# Substitutions in a minibinder against the protease Prp

The target is the ribosomal processing cysteine protease Prp from Lactobacillales.

Target sequence: MIHVSFKHNQDKQIVSFEVSGHAGSGPYGYDLVCAAVSAVTIGTVNSLEKLAQFQPLVEVDEVEGGYLYLEILQDLSEEQLSTTQILLKSLYLTMQDLVKEYPSFIDVKS

Starting minibinder: MSKKEFKEKFEEFEKMSVEELKDKIYEIADENDFDPEDRKIIDHFIAKFGNEDNKETLIHFLVAIIADVQ

Co-folded model of the target and the binder:
Amino acid sequence: MIHVSFKHNQDKQIVSFEVSGHAGSGPYGYDLVCAAVSAVTIGTVNSLEKLAQFQPLVEVDEVEGGYLYLEILQDLSEEQLSTTQILLKSLYLTMQDLVKEYPSFIDVKS
Amino acid sequence: MSKKEFKEKFEEFEKMSVEELKDKIYEIADENDFDPEDRKIIDHFIAKFGNEDNKETLIHFLVAIIADVQ
Repeated sequence: MIHVSFKHNQDKQIVSFEVSGHAGSGPYGYDLVCAAVSAVTIGTVNSLEKLAQFQPLVEVDEVEGGYLYLEILQDLSEEQLSTTQILLKSLYLTMQDLVKEYPSFIDVKS
Repeated sequence: MSKKEFKEKFEEFEKMSVEELKDKIYEIADENDFDPEDRKIIDHFIAKFGNEDNKETLIHFLVAIIADVQ
């Protein structure tokens, strides 16, 4: 089961997310959903670096894989914060779409 | 797949067009006899990320699929 979790601050801004279980072997179709989750997660991290122009804290399990934690620790400018929230909200909406299509493979908590 | 293998594959695929990358994904699906449900997952992904704005994400998906079928 792929687990995705988003955390918000008091201003309703996304400040961290965690994803796990996206590198496992599983039943029919699971491996492709894992590939999709991995691709959009890594793509979002890279977009933050390129478009919001900062490096968030990122922790991965390099031994077993299938784990990523991202946290916004920096004091961002208004422009960086706006871009960051758009990118993280886009990730959230993408994960929600995956839950709608594959509810037995992925769960999203917010 | 190792970090080094991943980086080498990524650099190779960056040289390809979005259309070539999409074609490569479907070639892998054909070569590995992906069934209709797997193809539907690929179709949904390509509909959203099979464009120039998301080329990097598309490449990550291709690399992940390659790792899954090997």

All structures and binding outcomes here are computed, and none has been measured.

## F49K+D68P

Binder F49, in helix 3, rests against target V40 and T94, while binder D68, in helix 4, grazes target D31 and A35.

Q: Which binds more tightly, F49K+D68P or the parent sequence, meaning the best design so far?

A: The parent sequence is predicted to, so it stays. K49 only brushes target V40, and P68 finds no lasting partner. Lost hydrophobic packing or a proline-strained helix could be responsible.

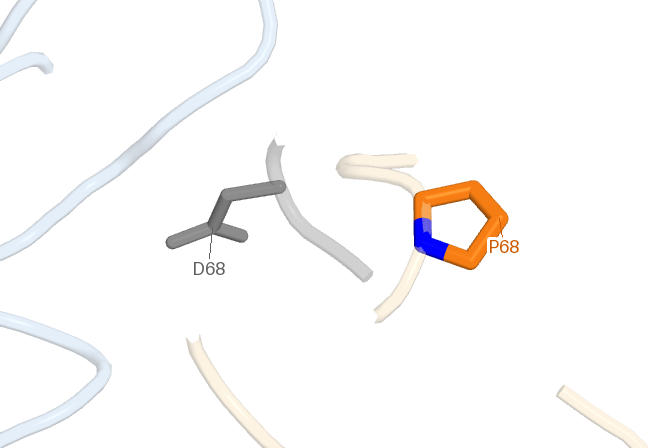
D68P, with the old binder laid onto the new pose, the old side chain gray and the new one orange; target residues, blue elsewhere, are too distant to draw. Dashes in these pictures mark polar contacts in a single prediction; the description keeps to bonds found in a majority of the models.

## K48E+F61A

Binder K48, in helix 3, hydrogen-bonds to target T94 and forms a salt bridge with D97. Binder F61, in helix 4, lies against target A35 and A36.

Q: Is K48E+F61A better, worse or a tie?

A: Far worse in the prediction, with no reliable bound arrangement. Reversing a charge and removing a large ring could each hurt, but this variant cannot separate them.

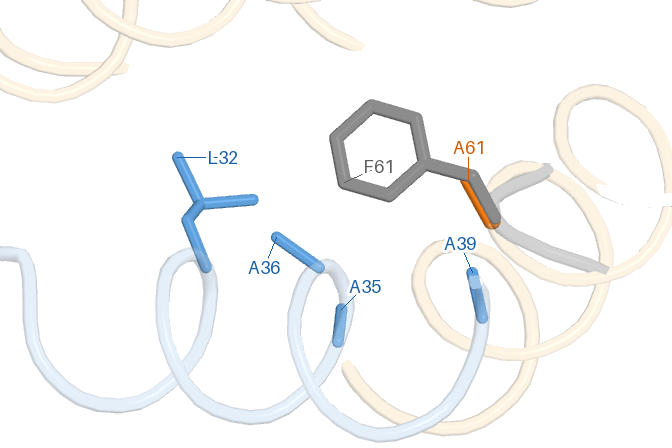
F61A laid onto the earlier design's pose, with target L32, A35, A36 and A39.

## H44N

Binder H44, in helix 3, touches target E101 and hydrogen-bonds to Y102.

Q: How does H44N bind compared with the parent sequence?

A: It is predicted to bind more tightly, and it is carried forward. Asparagine keeps the bond to target Y102 and gives up the E101 contact. A smaller polar group may make that bond with less crowding.

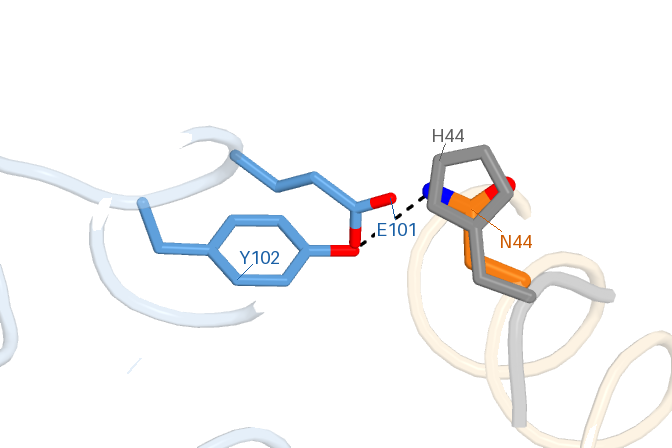
H44N beside target E101 and Y102.

## D38F

Binder D38, in helix 3, touches target L32 and hydrogen-bonds to the backbone of target G29.

Q: What does D38F do to the interaction?

A: It is predicted to loosen it severely, leaving no dependable complex. Phenylalanine cannot make the hydrogen bond, and its bulky nonpolar ring probably fits this spot poorly.

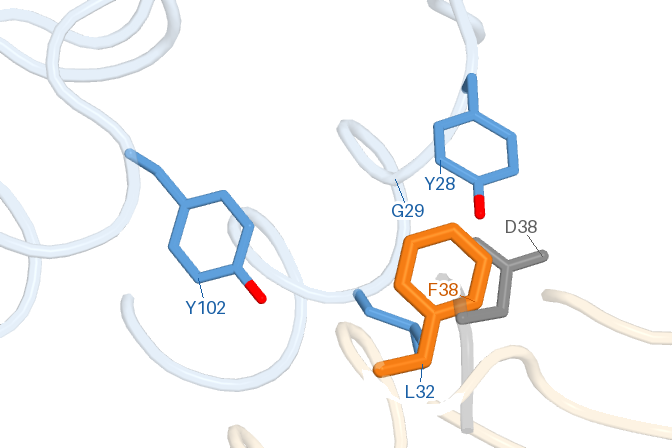
D38F with target Y28, G29, L32 and Y102.

## A64G

Binder A64, in helix 4, sets its methyl group against target A35.

Q: Does A64G compromise recognition of the target?

A: No, predicted recognition improves, and A64G joins H44N in the parent sequence. Glycine hardly reaches target A35, while binder N32, F34 and V69 gain contact with target Y30. Hydrogen bonds to target G29 and T94 disappear. Removing the methyl may let the binder settle differently, though these mixed changes do not clearly explain the gain.

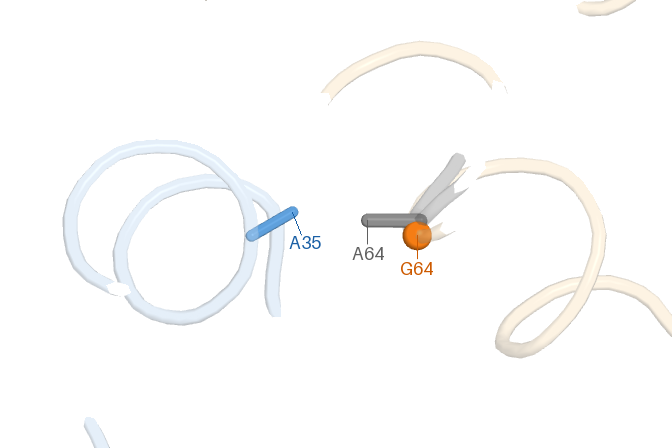
A64G opposite target A35.

## D68S

Binder D68, near the end of helix 4, now leans on target Y30.

Q: Would ordering D68S give me a better binder?

A: No, the prediction is an equivalent binder, so D68 stays. Serine touches target D31 instead. Contacts with target G29 return as some with Y30 go, suggesting that this edge can rearrange at little cost.

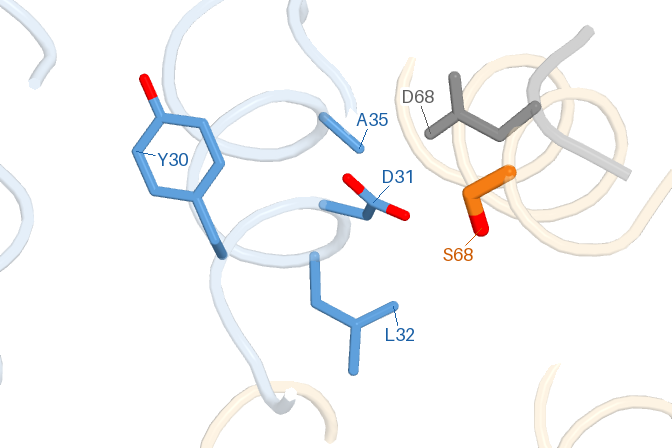
D68S with target Y30, D31, L32 and A35.

## T57V

Binder T57, in helix 4, sits against target A39 and V40.

Q: Which binds more tightly, T57V or the parent sequence?

A: Neither; their predicted binding is about equal, and T57 remains. Valine has nearly threonine's shape and touches the same residues, so shape probably matters more here than the hydroxyl.

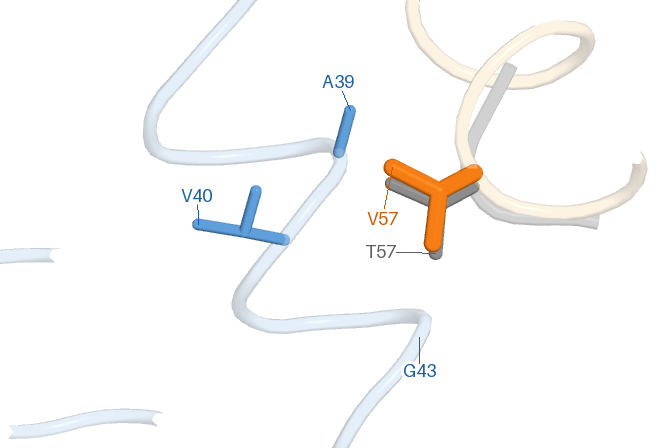
T57V with target A39, V40 and G43.

## F45M

Binder F45, in helix 3, covers target A36, A39 and V40.

Q: Does F45M rate as better, worse or a tie?

A: Worse, by a large computed margin. Methionine reaches target A36 and V40 but loses A39. A flexible chain probably covers these small hydrophobic residues less well than a flat ring.

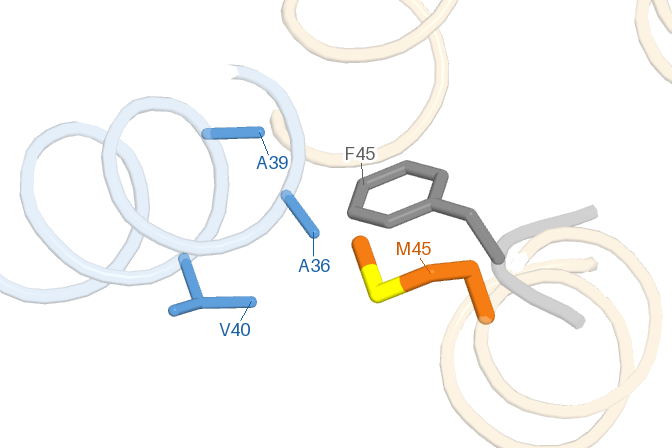
F45M against target A36, A39 and V40.

## F61P

The ring of binder F61 extends from helix 4 onto target A35 and A36.

Q: How does F61P bind relative to the parent sequence?

A: It is predicted to bind much more weakly, with no trustworthy placement on the target. Proline removes both the ring and a backbone hydrogen-bond donor, likely damaging the packing and the helix.

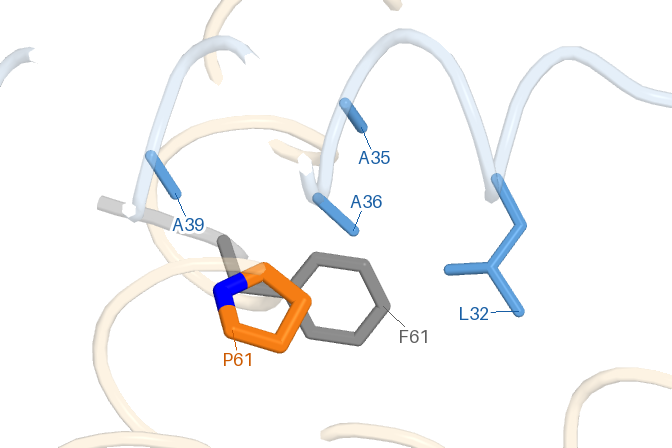
F61P with target L32, A35, A36 and A39.

## D38V

In the current parent sequence, binder D38 rests on target L32.

Q: What effect does D38V have on the interaction?

A: It loosens the modelled interaction. Valine keeps target L32 and adds Y28, but elsewhere the binder loses contacts with target Y30 and L32. Taken with D38F, this suggests that position 38 prefers a polar side chain.

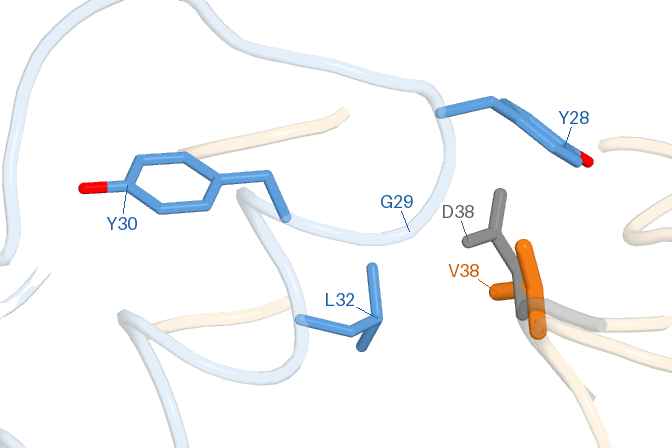
D38V with target Y28, G29, Y30 and L32.

## N44Y+H60I

Binder N44 hydrogen-bonds to target Y102. Binder H60, in helix 4, contacts target A39 and I42.

Q: Does N44Y+H60I compromise recognition?

A: Yes, predicted recognition suffers, and neither substitution is kept. Y44 trades the hydrogen bond for contact with target L98, while I60 keeps histidine's partners. The lost bond is a plausible cause, but isoleucine may contribute too.

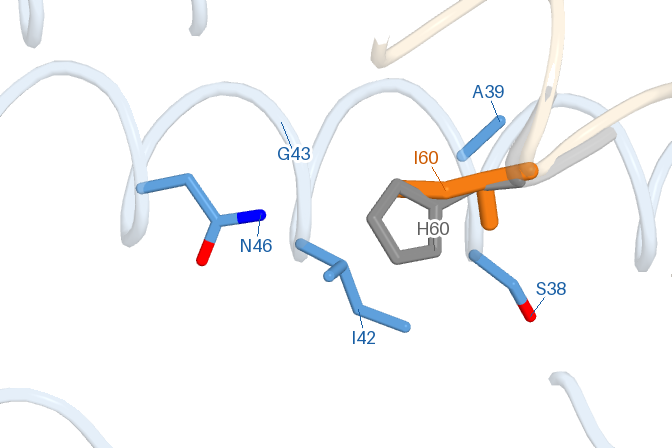
H60I with target S38, A39, I42, G43 and N46.

## F34I+F45H

Binder F34, in a loop, touches target Y30 and L32, while binder F45 spans target A36, A39 and V40.

Q: Would I get a better binder by ordering F34I+F45H?

A: No, a far worse one is predicted, and no convincing complex emerges. Histidine brings polarity to a hydrophobic patch and isoleucine removes the loop's ring, so either could be at fault.

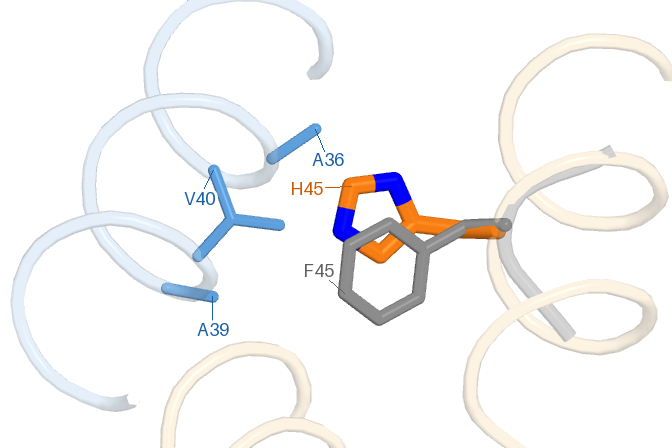
F45H laid onto the earlier design's pose, with target A36, A39 and V40.

## F34S

Here binder F34, the loop residue against target Y30 and L32, changes alone.

Q: Between F34S and the parent sequence, which binds more tightly?

A: The parent sequence, by a wide predicted margin. Serine makes no persistent contact with the target. It is probably too short and polar to replace the ring's hydrophobic packing.

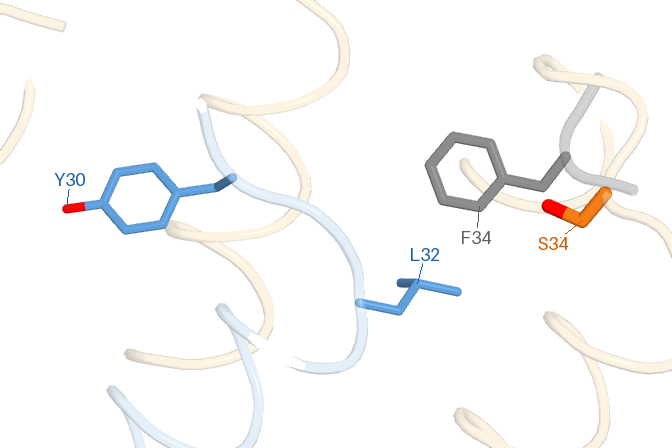
F34S with target Y30 and L32.

## F61L

Leucine replaces binder F61 where it meets target A35 and A36.

Q: Better, worse or tie for F61L?

A: Much worse, as modelled. Leucine still touches both alanines, but binder N44 loses its bond to target Y102, and some contacts with target Y30 go. Hydrophobicity alone seems insufficient; the broad ring may help seat the whole binder.

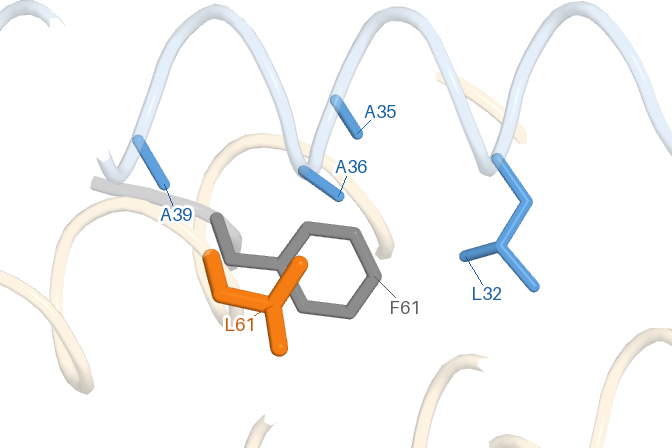
F61L with target L32, A35, A36 and A39.

## F45Y

This substitution adds a hydroxyl to binder F45, the ring over target A36, A39 and V40.

Q: How does binding of F45Y compare with the parent sequence?

A: It is predicted to be far weaker, and the binder cannot be placed with confidence. The hydroxyl may lack room or a hydrogen-bond partner. Alongside F45M, this points to a need for a fully nonpolar ring.

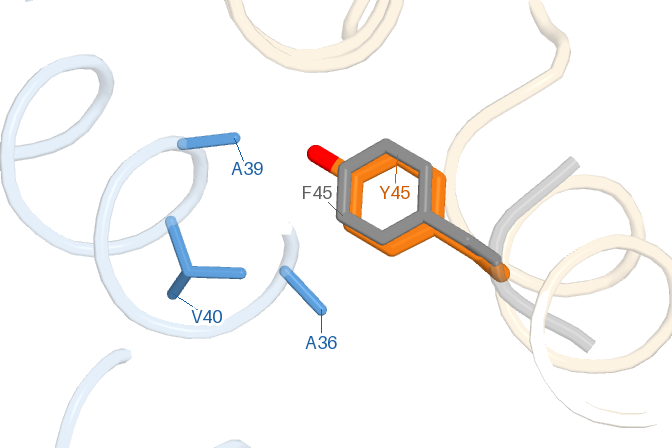
F45Y with target A36, A39 and V40.

## D38E+H60L

Binder D38 touches target L32, and binder H60 lies against target A39 and I42.

Q: What does D38E+H60L do to the interaction?

A: It tightens the predicted interaction, and both substitutions enter the parent sequence. Each new residue keeps the same partners, and binder I41 gains target V33. Glutamate offers more reach while staying polar, and leucine may suit its nonpolar neighbours. Neither can be credited alone, and the weaker variant containing H60I cautions against assuming that any hydrophobic residue helps at 60.

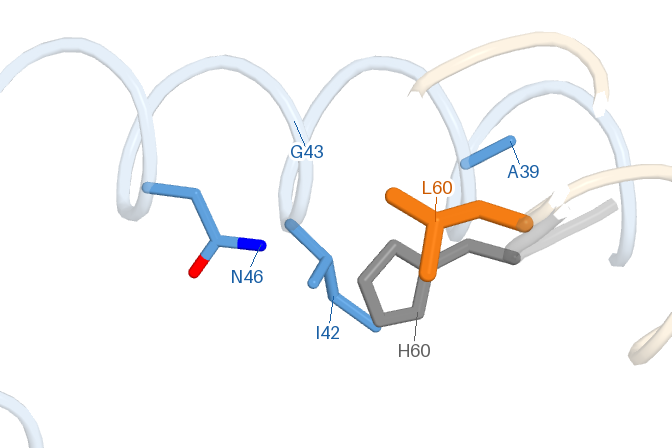
H60L with target A39, I42, G43 and N46.

## E38Q

Binder E38 rests against target L32, and glutamine is its uncharged counterpart.

Q: Does E38Q compromise recognition of the target?

A: No, computed recognition is essentially unaffected, and E38 stays. Glutamine keeps the L32 contact, suggesting that the negative charge is dispensable as long as the side chain remains polar.

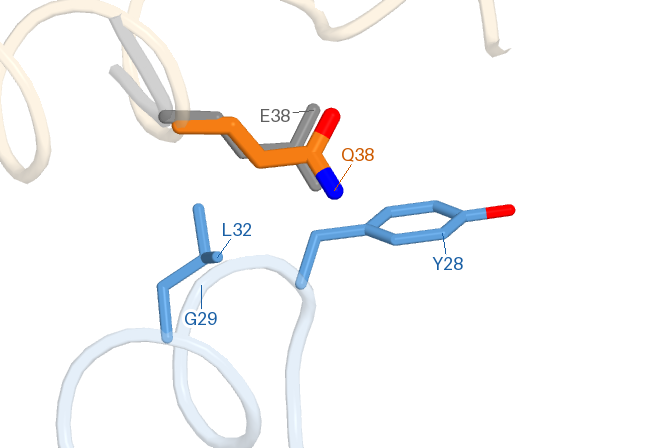
E38Q with target Y28, G29 and L32.

## I41P+E56F

Binder I41, in helix 3, nestles among target G29, L32, V33 and Y102. Binder E56, in helix 4, hydrogen-bonds to target N46 and forms a salt bridge with K50.

Q: Would ordering I41P+E56F improve on the binder I have?

A: No, it is expected to be far worse, with no credible binding geometry. Proline may disrupt helix 3, and phenylalanine cannot make glutamate's polar contacts. Their separate costs are unknown.

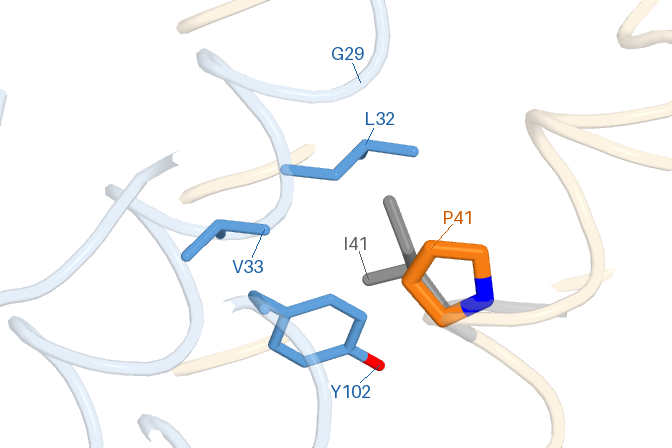
I41P laid onto the earlier design's pose, with target G29, L32, V33 and Y102.

## The final design: D38E+H44N+H60L+A64G

The best design overall carries these four substitutions and is predicted to bind far better than the starting minibinder, with a confidently modelled interface.

Final sequence: MSKKEFKEKFEEFEKMSVEELKDKIYEIADENDFDPEERKIIDNFIAKFGNEDNKETLILFLVGIIADVQ

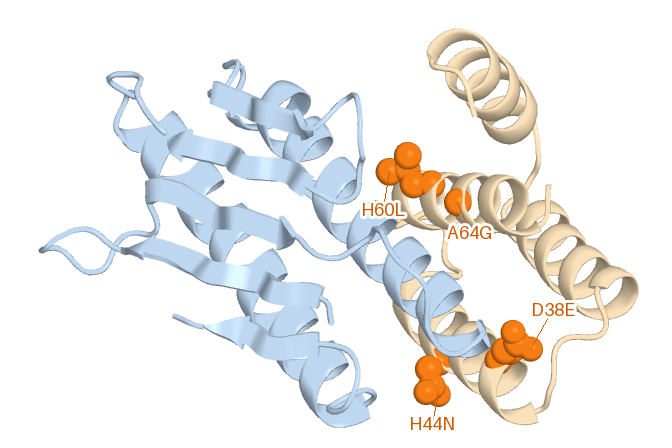
The final complex, with the target pale blue, the binder pale orange and the side chains that differ from the start as orange spheres.

## What Prp wants from a binder

The predictions favor a hydrophobic face, built from binder helices 3 and 4 and a loop, over target L32, A35, A36, A39 and V40. Binder F34, F45 and F61 have the strongest support, since every replacement tried, even F45Y or F61L, sharply weakens predicted binding. Binder I41, F49, T57, L60 and I65 complete that face, with valine equally acceptable at 57 and glycine preferred to alanine at 64.

Around it, the predictions favor polar side chains: asparagine at binder position 44 to bond with target Y102, and glutamate or glutamine at 38. In the final model, binder K48 pairs with target E101, and binder E56 with target N46 and K50, though neither is tested alone.

The predictions argue against replacing those three phenylalanines or putting a hydrophobic residue at 38. Prolines in the binding helices also look risky, although each one tried comes with another substitution or the loss of a key ring.